The target was a protein kinase domain-containing protein from leotiomyceta.

Target sequence: MCLAERFWVISALSPEVMLKADWSYPVDIWNVGVMVWDLFEGRHLFYGNDPDGKGYSTRAHLAEVMGILGPPPLNMLQRGKRSHEFFTGDGKWKQDIEIPAGVSLELSEEMLEGTNKEMFIAFMRGMLQWRPEDRKTAKDLLQDPWLNG

Starting minibinder: SEQEKEEKKWLKKLEKELEREEKNPNGDEEYIIFLKLLIVLIKIVLKRWEERRKEREEKEKKKKQ

The two are predicted to dock like this:
Amino acid sequence: MCLAERFWVISALSPEVMLKADWSYPVDIWNVGVMVWDLFEGRHLFYGNDPDGKGYSTRAHLAEVMGILGPPPLNMLQRGKRSHEFFTGDGKWKQDIEIPAGVSLELSEEMLEGTNKEMFIAFMRGMLQWRPEDRKTAKDLLQDPWLNG
Amino acid sequence: SEQEKEEKKWLKKLEKELEREEKNPNGDEEYIIFLKLLIVLIKIVLKRWEERRKEREEKEKKKKQ
């Protein structure tokens, strides 16, 4: 089965892949989350377009993730072989581009309202977490109220 | 649309894969659950796209009135 064919798009790269951290099975859950967002909203959650105008870059992609999720946990950064390129030893952003301000999943979803919006955002947060171990399993996700409402 | 057609093809592939894995005596339970999740999600997306298409068509009819 070619699940890898579906999830090998650069805009859906998980934080652990971008930082060259050791992986686990929850990598697929991040990719599912980005896929759901992009398909449901009709636009990418993350683009990675570098402000230098030269196209996609990892620093631009990570900055967008930080804008949505906030800073990564230190123990996540300690696992990444490339973390030192983007963060100081104590977790401060060190790239010469700004973290997007005034962004959130809630602000990016403009069509849903009320409880339906709250449930959608909660469902998305179950998949879009910095650490793979903080992401819900597929079994947990199948029980999510948004999928069953 | 072409993207909608591609997602429907993807859905059919996922459903065939799920059927195959469920009949496999050595089937991976976690993989089966993951396939079920993807199938549900694609169906929800396709439903949303149909709903939004109908909304656009209704707005276009109102503009022509």

All structures and binding outcomes described here came from computation, and none was measured by experiment.

The first mutant, L38N/L41P, was predicted to diminish binding severely. In the binder's second helix, Leu38 had rested against target Phe7 and Val32, and Leu41 against target Val36 and Phe123. Asn38 met target Leu3 instead, while Pro41 kept Val36 but exchanged Phe123 for Leu147. A polar amide suits a hydrophobic surface poorly and proline disrupts helical hydrogen bonding, so either mutation could have been responsible.

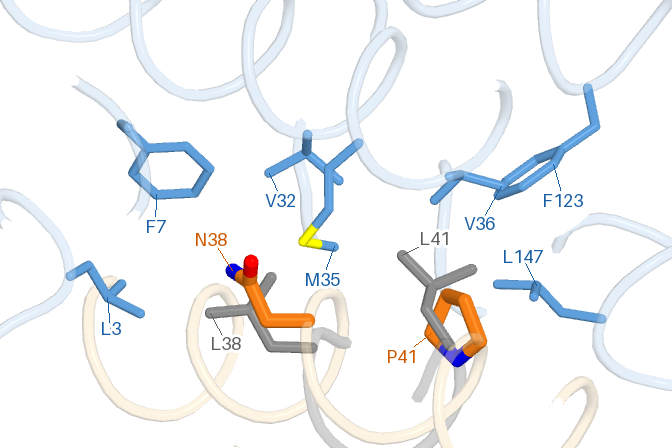
L38N/L41P with target Leu3, Phe7, Val32, Val36 and Phe123, showing old side chains in gray, new ones in orange and target residues in blue. Each close-up shows one of several predicted models, with close polar atoms joined by dashes; the text goes by what most predictions agree on, which may be fewer bonds.

I33Q/R48Q, also in the second helix, was superior by the score and became the working design. Ile33 had touched target Ala138 and Lys139, whereas Gln33 lay against Lys139 and Leu142. Gln48 stayed beside target Phe40 without the hydrogen bond that Arg48 had made to its backbone. Binder Arg52 now supplied that bond and also reached target Met111. Glutamine may suit these positions by combining a short nonpolar stem with an uncharged polar tip, although neither mutation was tested alone.

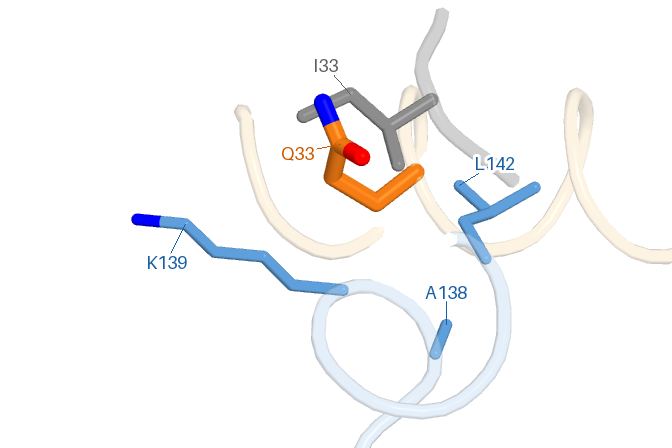
I33Q beside target Ala138, Lys139 and Leu142.

L38F was predicted to diminish binding. The phenylalanine retained target Phe7 but left Val32 for Trp8 and Met35, the binder shifted, and binder Phe34 lost its own contact with Phe7. Hydrophobicity alone was evidently insufficient here, and the rigid ring probably fitted less well than a branched leucine.

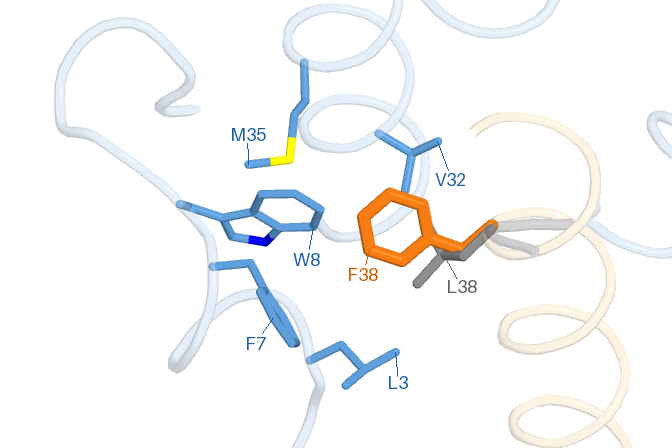
L38F among target Leu3, Phe7, Trp8, Val32 and Met35.

With L38H/L41A, the design was far inferior by the score. The binder adopted a different pose, in which His38 only grazed target Ser11 and Ala41 only grazed target Leu39. The leucines' contacts with target Phe7, Val32, Val36 and Phe123 were gone. Exchanging this pair for a polar ring and a methyl group seemed to remove the hydrophobic anchor that positioned the helix.

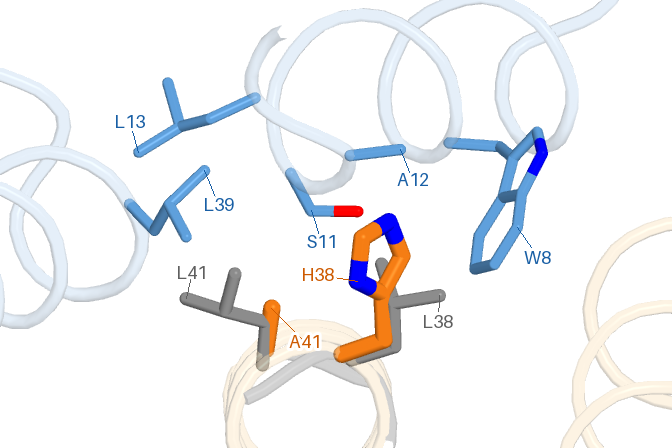
L38H/L41A near target Trp8, Ser11 and Leu39, with the old binder superimposed on the new pose.

R52P, farther along the same helix, was also inferior by the score. Arg52 had donated a hydrogen bond to the backbone of target Phe40 and leaned against Met111, while Pro52 made no lasting contact with the target. Proline lacks arginine's reach and its hydrogen-bond donors, and it may also have disturbed the helix.

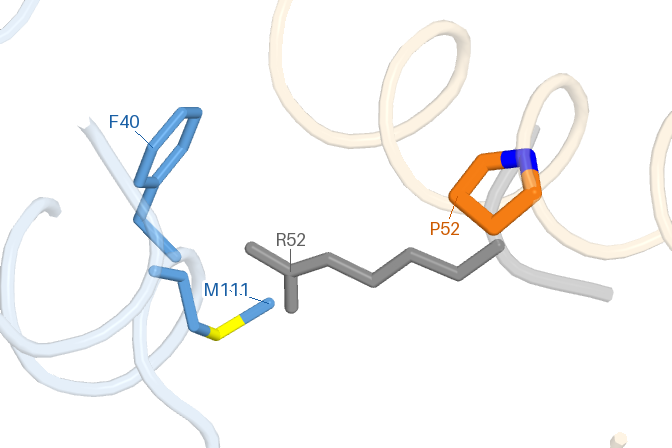
R52P near target Phe40 and Met111.

The mutation V40W was predicted to diminish binding. Binder Val40 had touched only target Leu147, and the tryptophan extended to Leu142 and Asn148 as well. The broader contact did not explain the decline, though a large indole may be awkward to accommodate where a compact valine had sufficed.

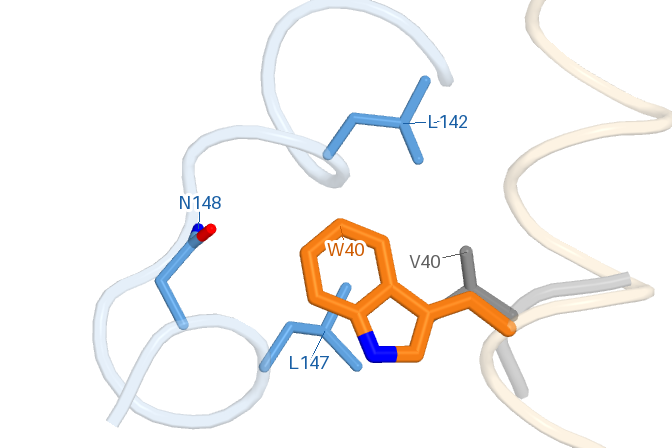
V40W against target Leu142, Leu147 and Asn148.

E17D, in the first helix, was predicted to boost binding and was carried into the working design. Glu17 had only brushed target Met1, and the shorter Asp17 had no persistent target contact. The mutation kept the negative charge and removed one methylene group, and the contacts offered no explanation for the gain.

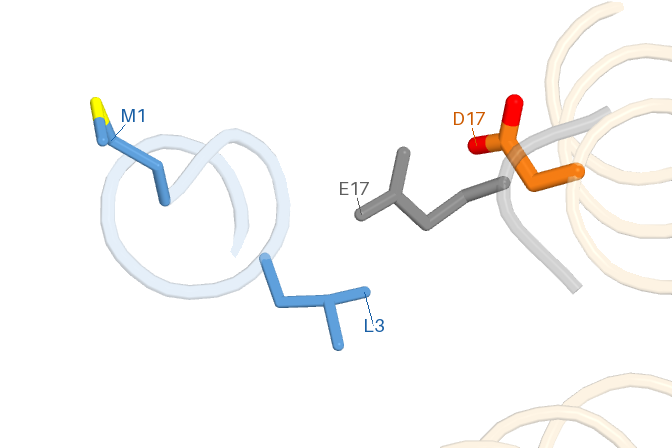
E17D near target Met1 and Leu3.

For L37Y, the prediction was that binding would diminish sharply. Leu37 of the second helix had nestled among target Ala138, Leu141 and Leu142, but the tyrosine exchanged Leu141 for Lys139. The pose shifted, binder Gln33 lost both its target partners, and the salt bridge from binder Glu7 to target Arg6 broke. New contacts from the first helix did not compensate, suggesting that this small hydrophobic site could not take a long, hydroxyl-tipped ring.

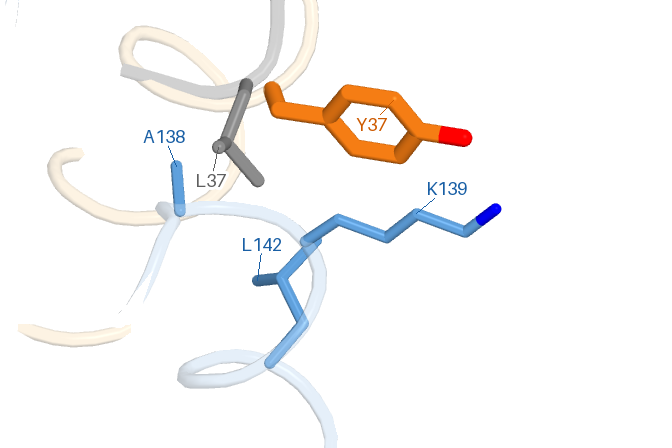
L37Y with target Ala138, Lys139 and Leu142, the old binder overlaid on the new pose.

Q3L/E7L left the score essentially unchanged and was not retained. Both new leucines in the first helix lay against target Leu39, which Gln3 had only skimmed and Glu7 had already contacted. The salt bridge to target Arg6 disappeared with the glutamate. Added hydrophobic contact may have offset that loss, or the exposed bridge may have contributed little.

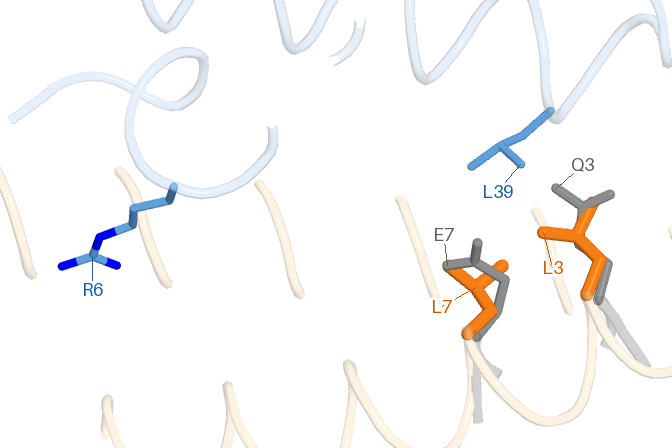
Q3L/E7L beside target Arg6 and Leu39.

V45R proved far inferior by the score. Arg45, in the second helix, preserved the valine's contact with target Leu39 and added a hydrogen bond to its backbone. Elsewhere, however, binder Leu38 lost target Val32, binder Glu7 lost its salt bridge, and binder Lys13 approached the like charge of target Arg6. Fitting a long, charged residue against a hydrophobic surface apparently cost more than one hydrogen bond could repay.

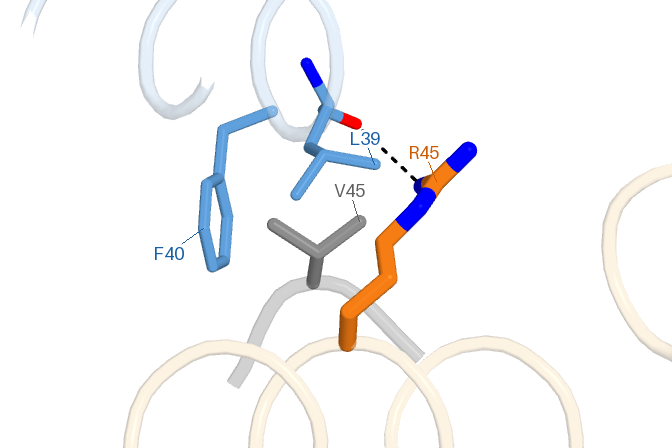
V45R beside target Leu39 and Phe40.

The double mutation L14K/L38F was predicted to diminish binding. In the first helix, Leu14 had made only glancing contact with target Leu3, while Lys14 formed a salt bridge with target Glu5, as did binder Lys13. Phe38, however, touched only target Met35, in place of the leucine's Leu3, Phe7 and Val32. Since L38F had been unfavorable alone, it was the likelier cause, and the value of Lys14 remained unresolved.

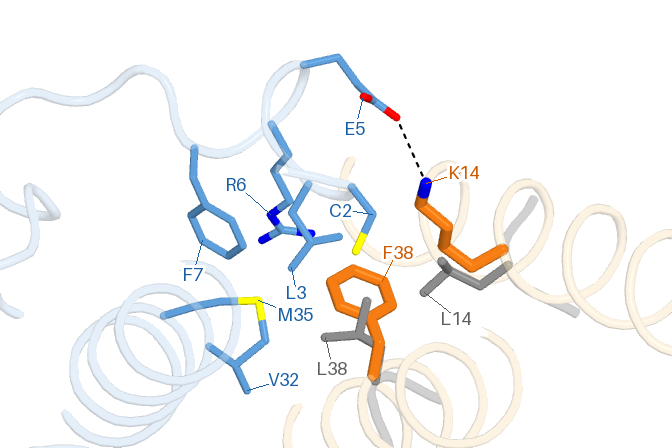
L14K/L38F with target Leu3, Glu5, Phe7, Val32 and Met35.

K13E made no appreciable difference to predicted binding. Lys13 had had no stable partner on the target, whereas Glu13 accepted a hydrogen bond from the backbone of target Met1. Binder Leu38 meanwhile lost target Leu3. A bond at the exposed end of a chain competes with water, which may explain why it earned this mutant no place in the working design.

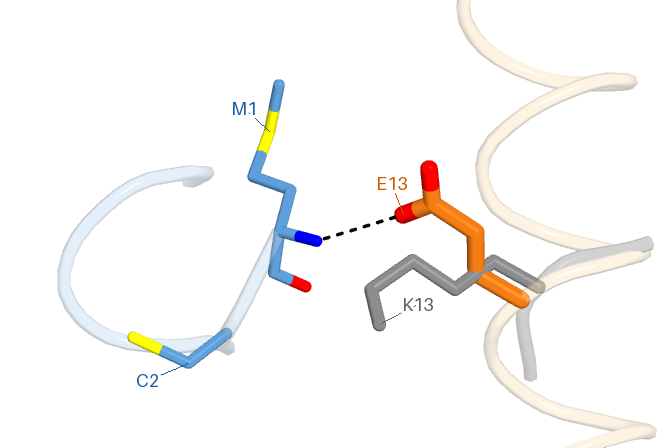
K13E near target Met1 and Cys2.

E7L/W10F scored about level with the working design. Leu7 again gave up the salt bridge to target Arg6, keeping Leu39 and gaining Phe7. Binder Trp10 had spanned target Arg6, Phe7 and Met35, but the smaller Phe10 reached only Phe7. This second neutral result without the salt bridge suggested that it was dispensable, at least with leucine in its place.

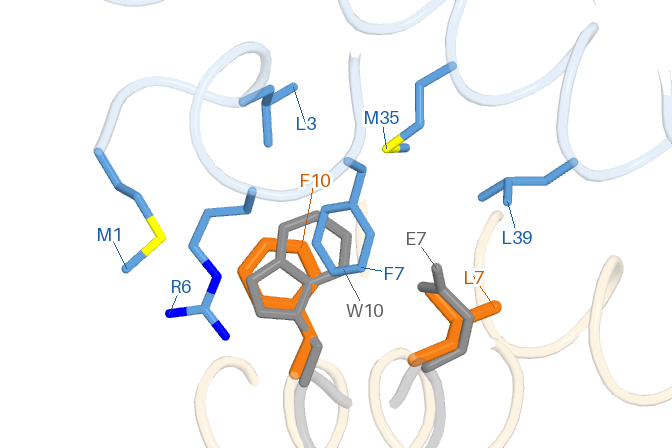
E7L/W10F among target Arg6, Phe7, Met35 and Leu39.

Predicted binding was likewise little altered by E6D. Neither the old nor the new acid at this first-helix position engaged the target consistently. Binder Leu38 lost its contact with target Leu3 without evident penalty, implying that this contact was a minor one.

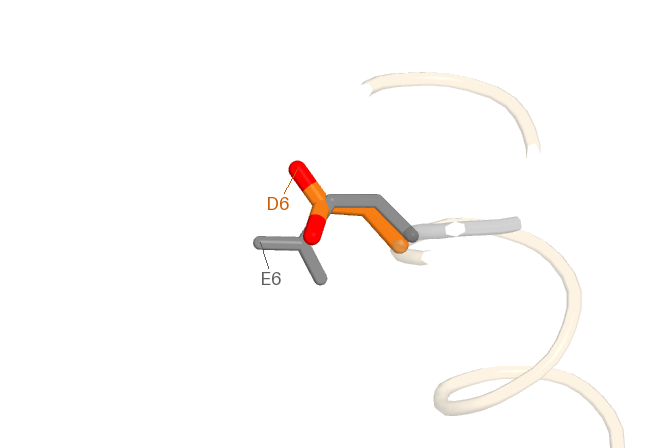
E6D, with no target residue near enough to be drawn.

L41M was inferior by the score. The methionine preserved the leucine's contacts with target Val36 and Phe123 and added Val32 and Met127, while binder Phe34 lost target Ala138. The contacts gave no clear cause. Methionine's flexible chain pays a higher price for becoming ordered, and leucine's branched shape may have matched the pocket better.

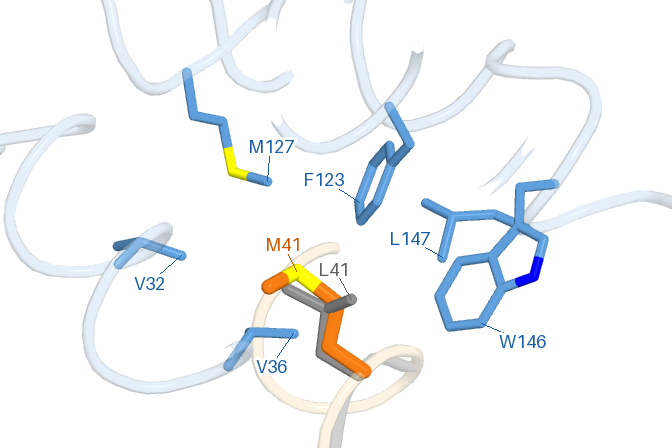
L41M among target Val32, Val36, Phe123 and Met127.

F34H/Q48H was neutral by the score and was not adopted. In the second helix, His34 kept target Ile29 and Ala138, lost Leu3 and Val32, and gained Tyr25. His48 remained against target Phe40, reached Met111 and took over the hydrogen bond to the Phe40 backbone from binder Arg52. Both histidines may have been tolerated, or a gain at one site may have masked a loss at the other.

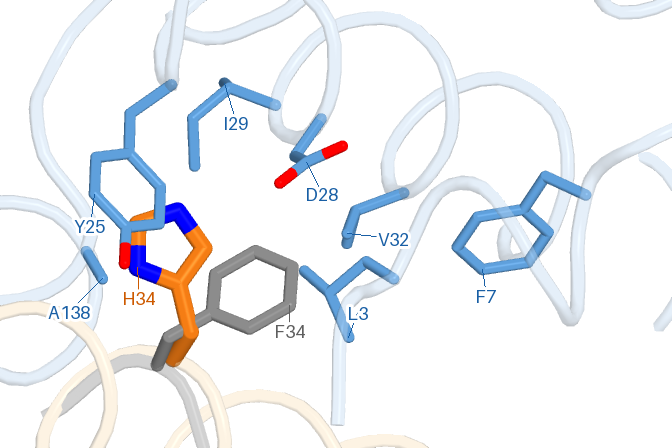
F34H with target Leu3, Tyr25, Ile29, Val32 and Ala138.

The second-helix pair I42T/L46I was predicted to diminish binding. Ile42 had covered target Met35, which the smaller, more polar threonine no longer held, and binder Trp10 also lost Met35. Position 46 had no regular target contact with either residue. The uncovered methionine pointed to I42T, although replacing leucine with β-branched isoleucine could also have weakened the helix.

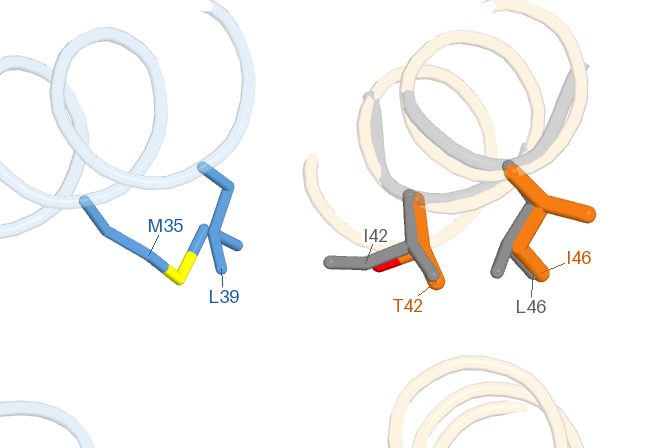
I42T/L46I near target Met35 and Leu39.

Q48W came out inferior by the score. The tryptophan kept the glutamine's contact with target Phe40 and spread onto Met111 and Leu112, but binder Ile44 lost target Trp146 and binder Leu38 lost target Leu3. Because histidine had been accommodated here in a double mutant, the difficulty was more plausibly the bulk of the indole than the presence of a ring.

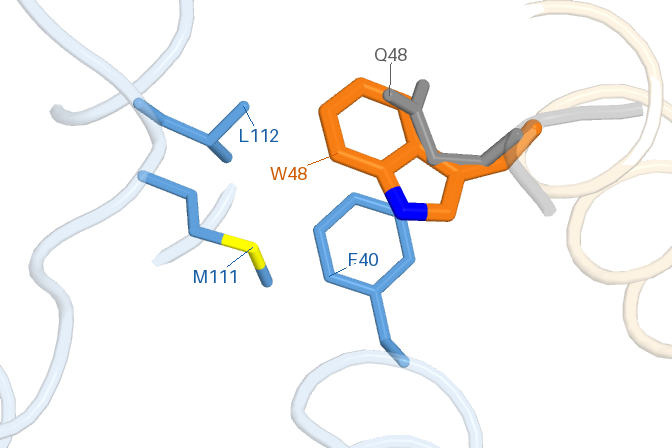
Q48W against target Phe40, Met111 and Leu112.

W10F alone left predicted binding much as it was. Phe10 kept target Arg6 and exchanged Phe7 and Met35 for Leu3. Together with the result for E7L/W10F, this suggested that either aromatic residue could serve at this position in the first helix.

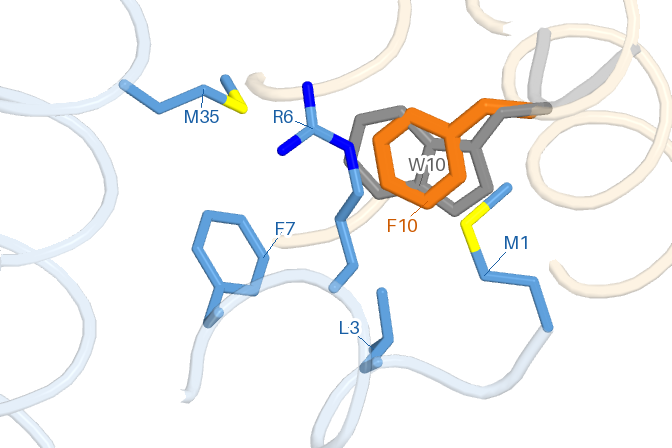
W10F among target Leu3, Arg6, Phe7 and Met35.

The best design overall therefore carried E17D/I33Q/R48Q. It was superior to the starting minibinder by the score, and its interface was predicted with confidence.

Final sequence: SEQEKEEKKWLKKLEKDLEREEKNPNGDEEYIQFLKLLIVLIKIVLKQWEERRKEREEKEKKKKQ

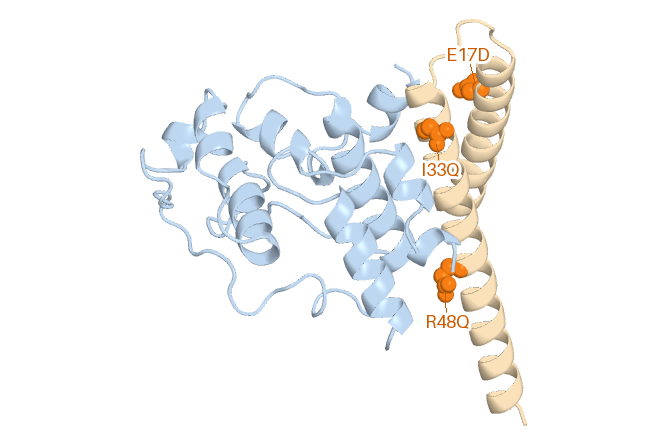
The final complex, with the target in pale blue, the binder in pale orange and side chains that differ from the start as orange spheres.

Taken together, the predictions favored a binder whose second helix laid closely fitting aliphatic side chains along the target's hydrophobic helices. Leucine was preferred at binder position 37 against target Ala138, Leu141 and Leu142, at position 38 against target Phe7 and Val32, and at position 41 against target Val36 and Phe123. Around them, binder Val40, Val45 and probably Ile42 suited target Leu147, Leu39 and Met35, respectively. At the margins, the predictions favored glutamines at binder positions 33 and 48, tested as a pair, and Arg52 donating a hydrogen bond to the backbone of target Phe40. The first helix was more permissive, accepting either tryptophan or phenylalanine at position 10 and the loss of its salt bridge, and favoring Asp17 for no evident reason. The changes to avoid, on these predictions, were bulkier aromatic residues at binder positions 37, 38, 40 and 48, polar or charged residues in place of the central aliphatic ones, and proline within the contacting helix, while extra contacts alone were no assurance of stronger predicted binding.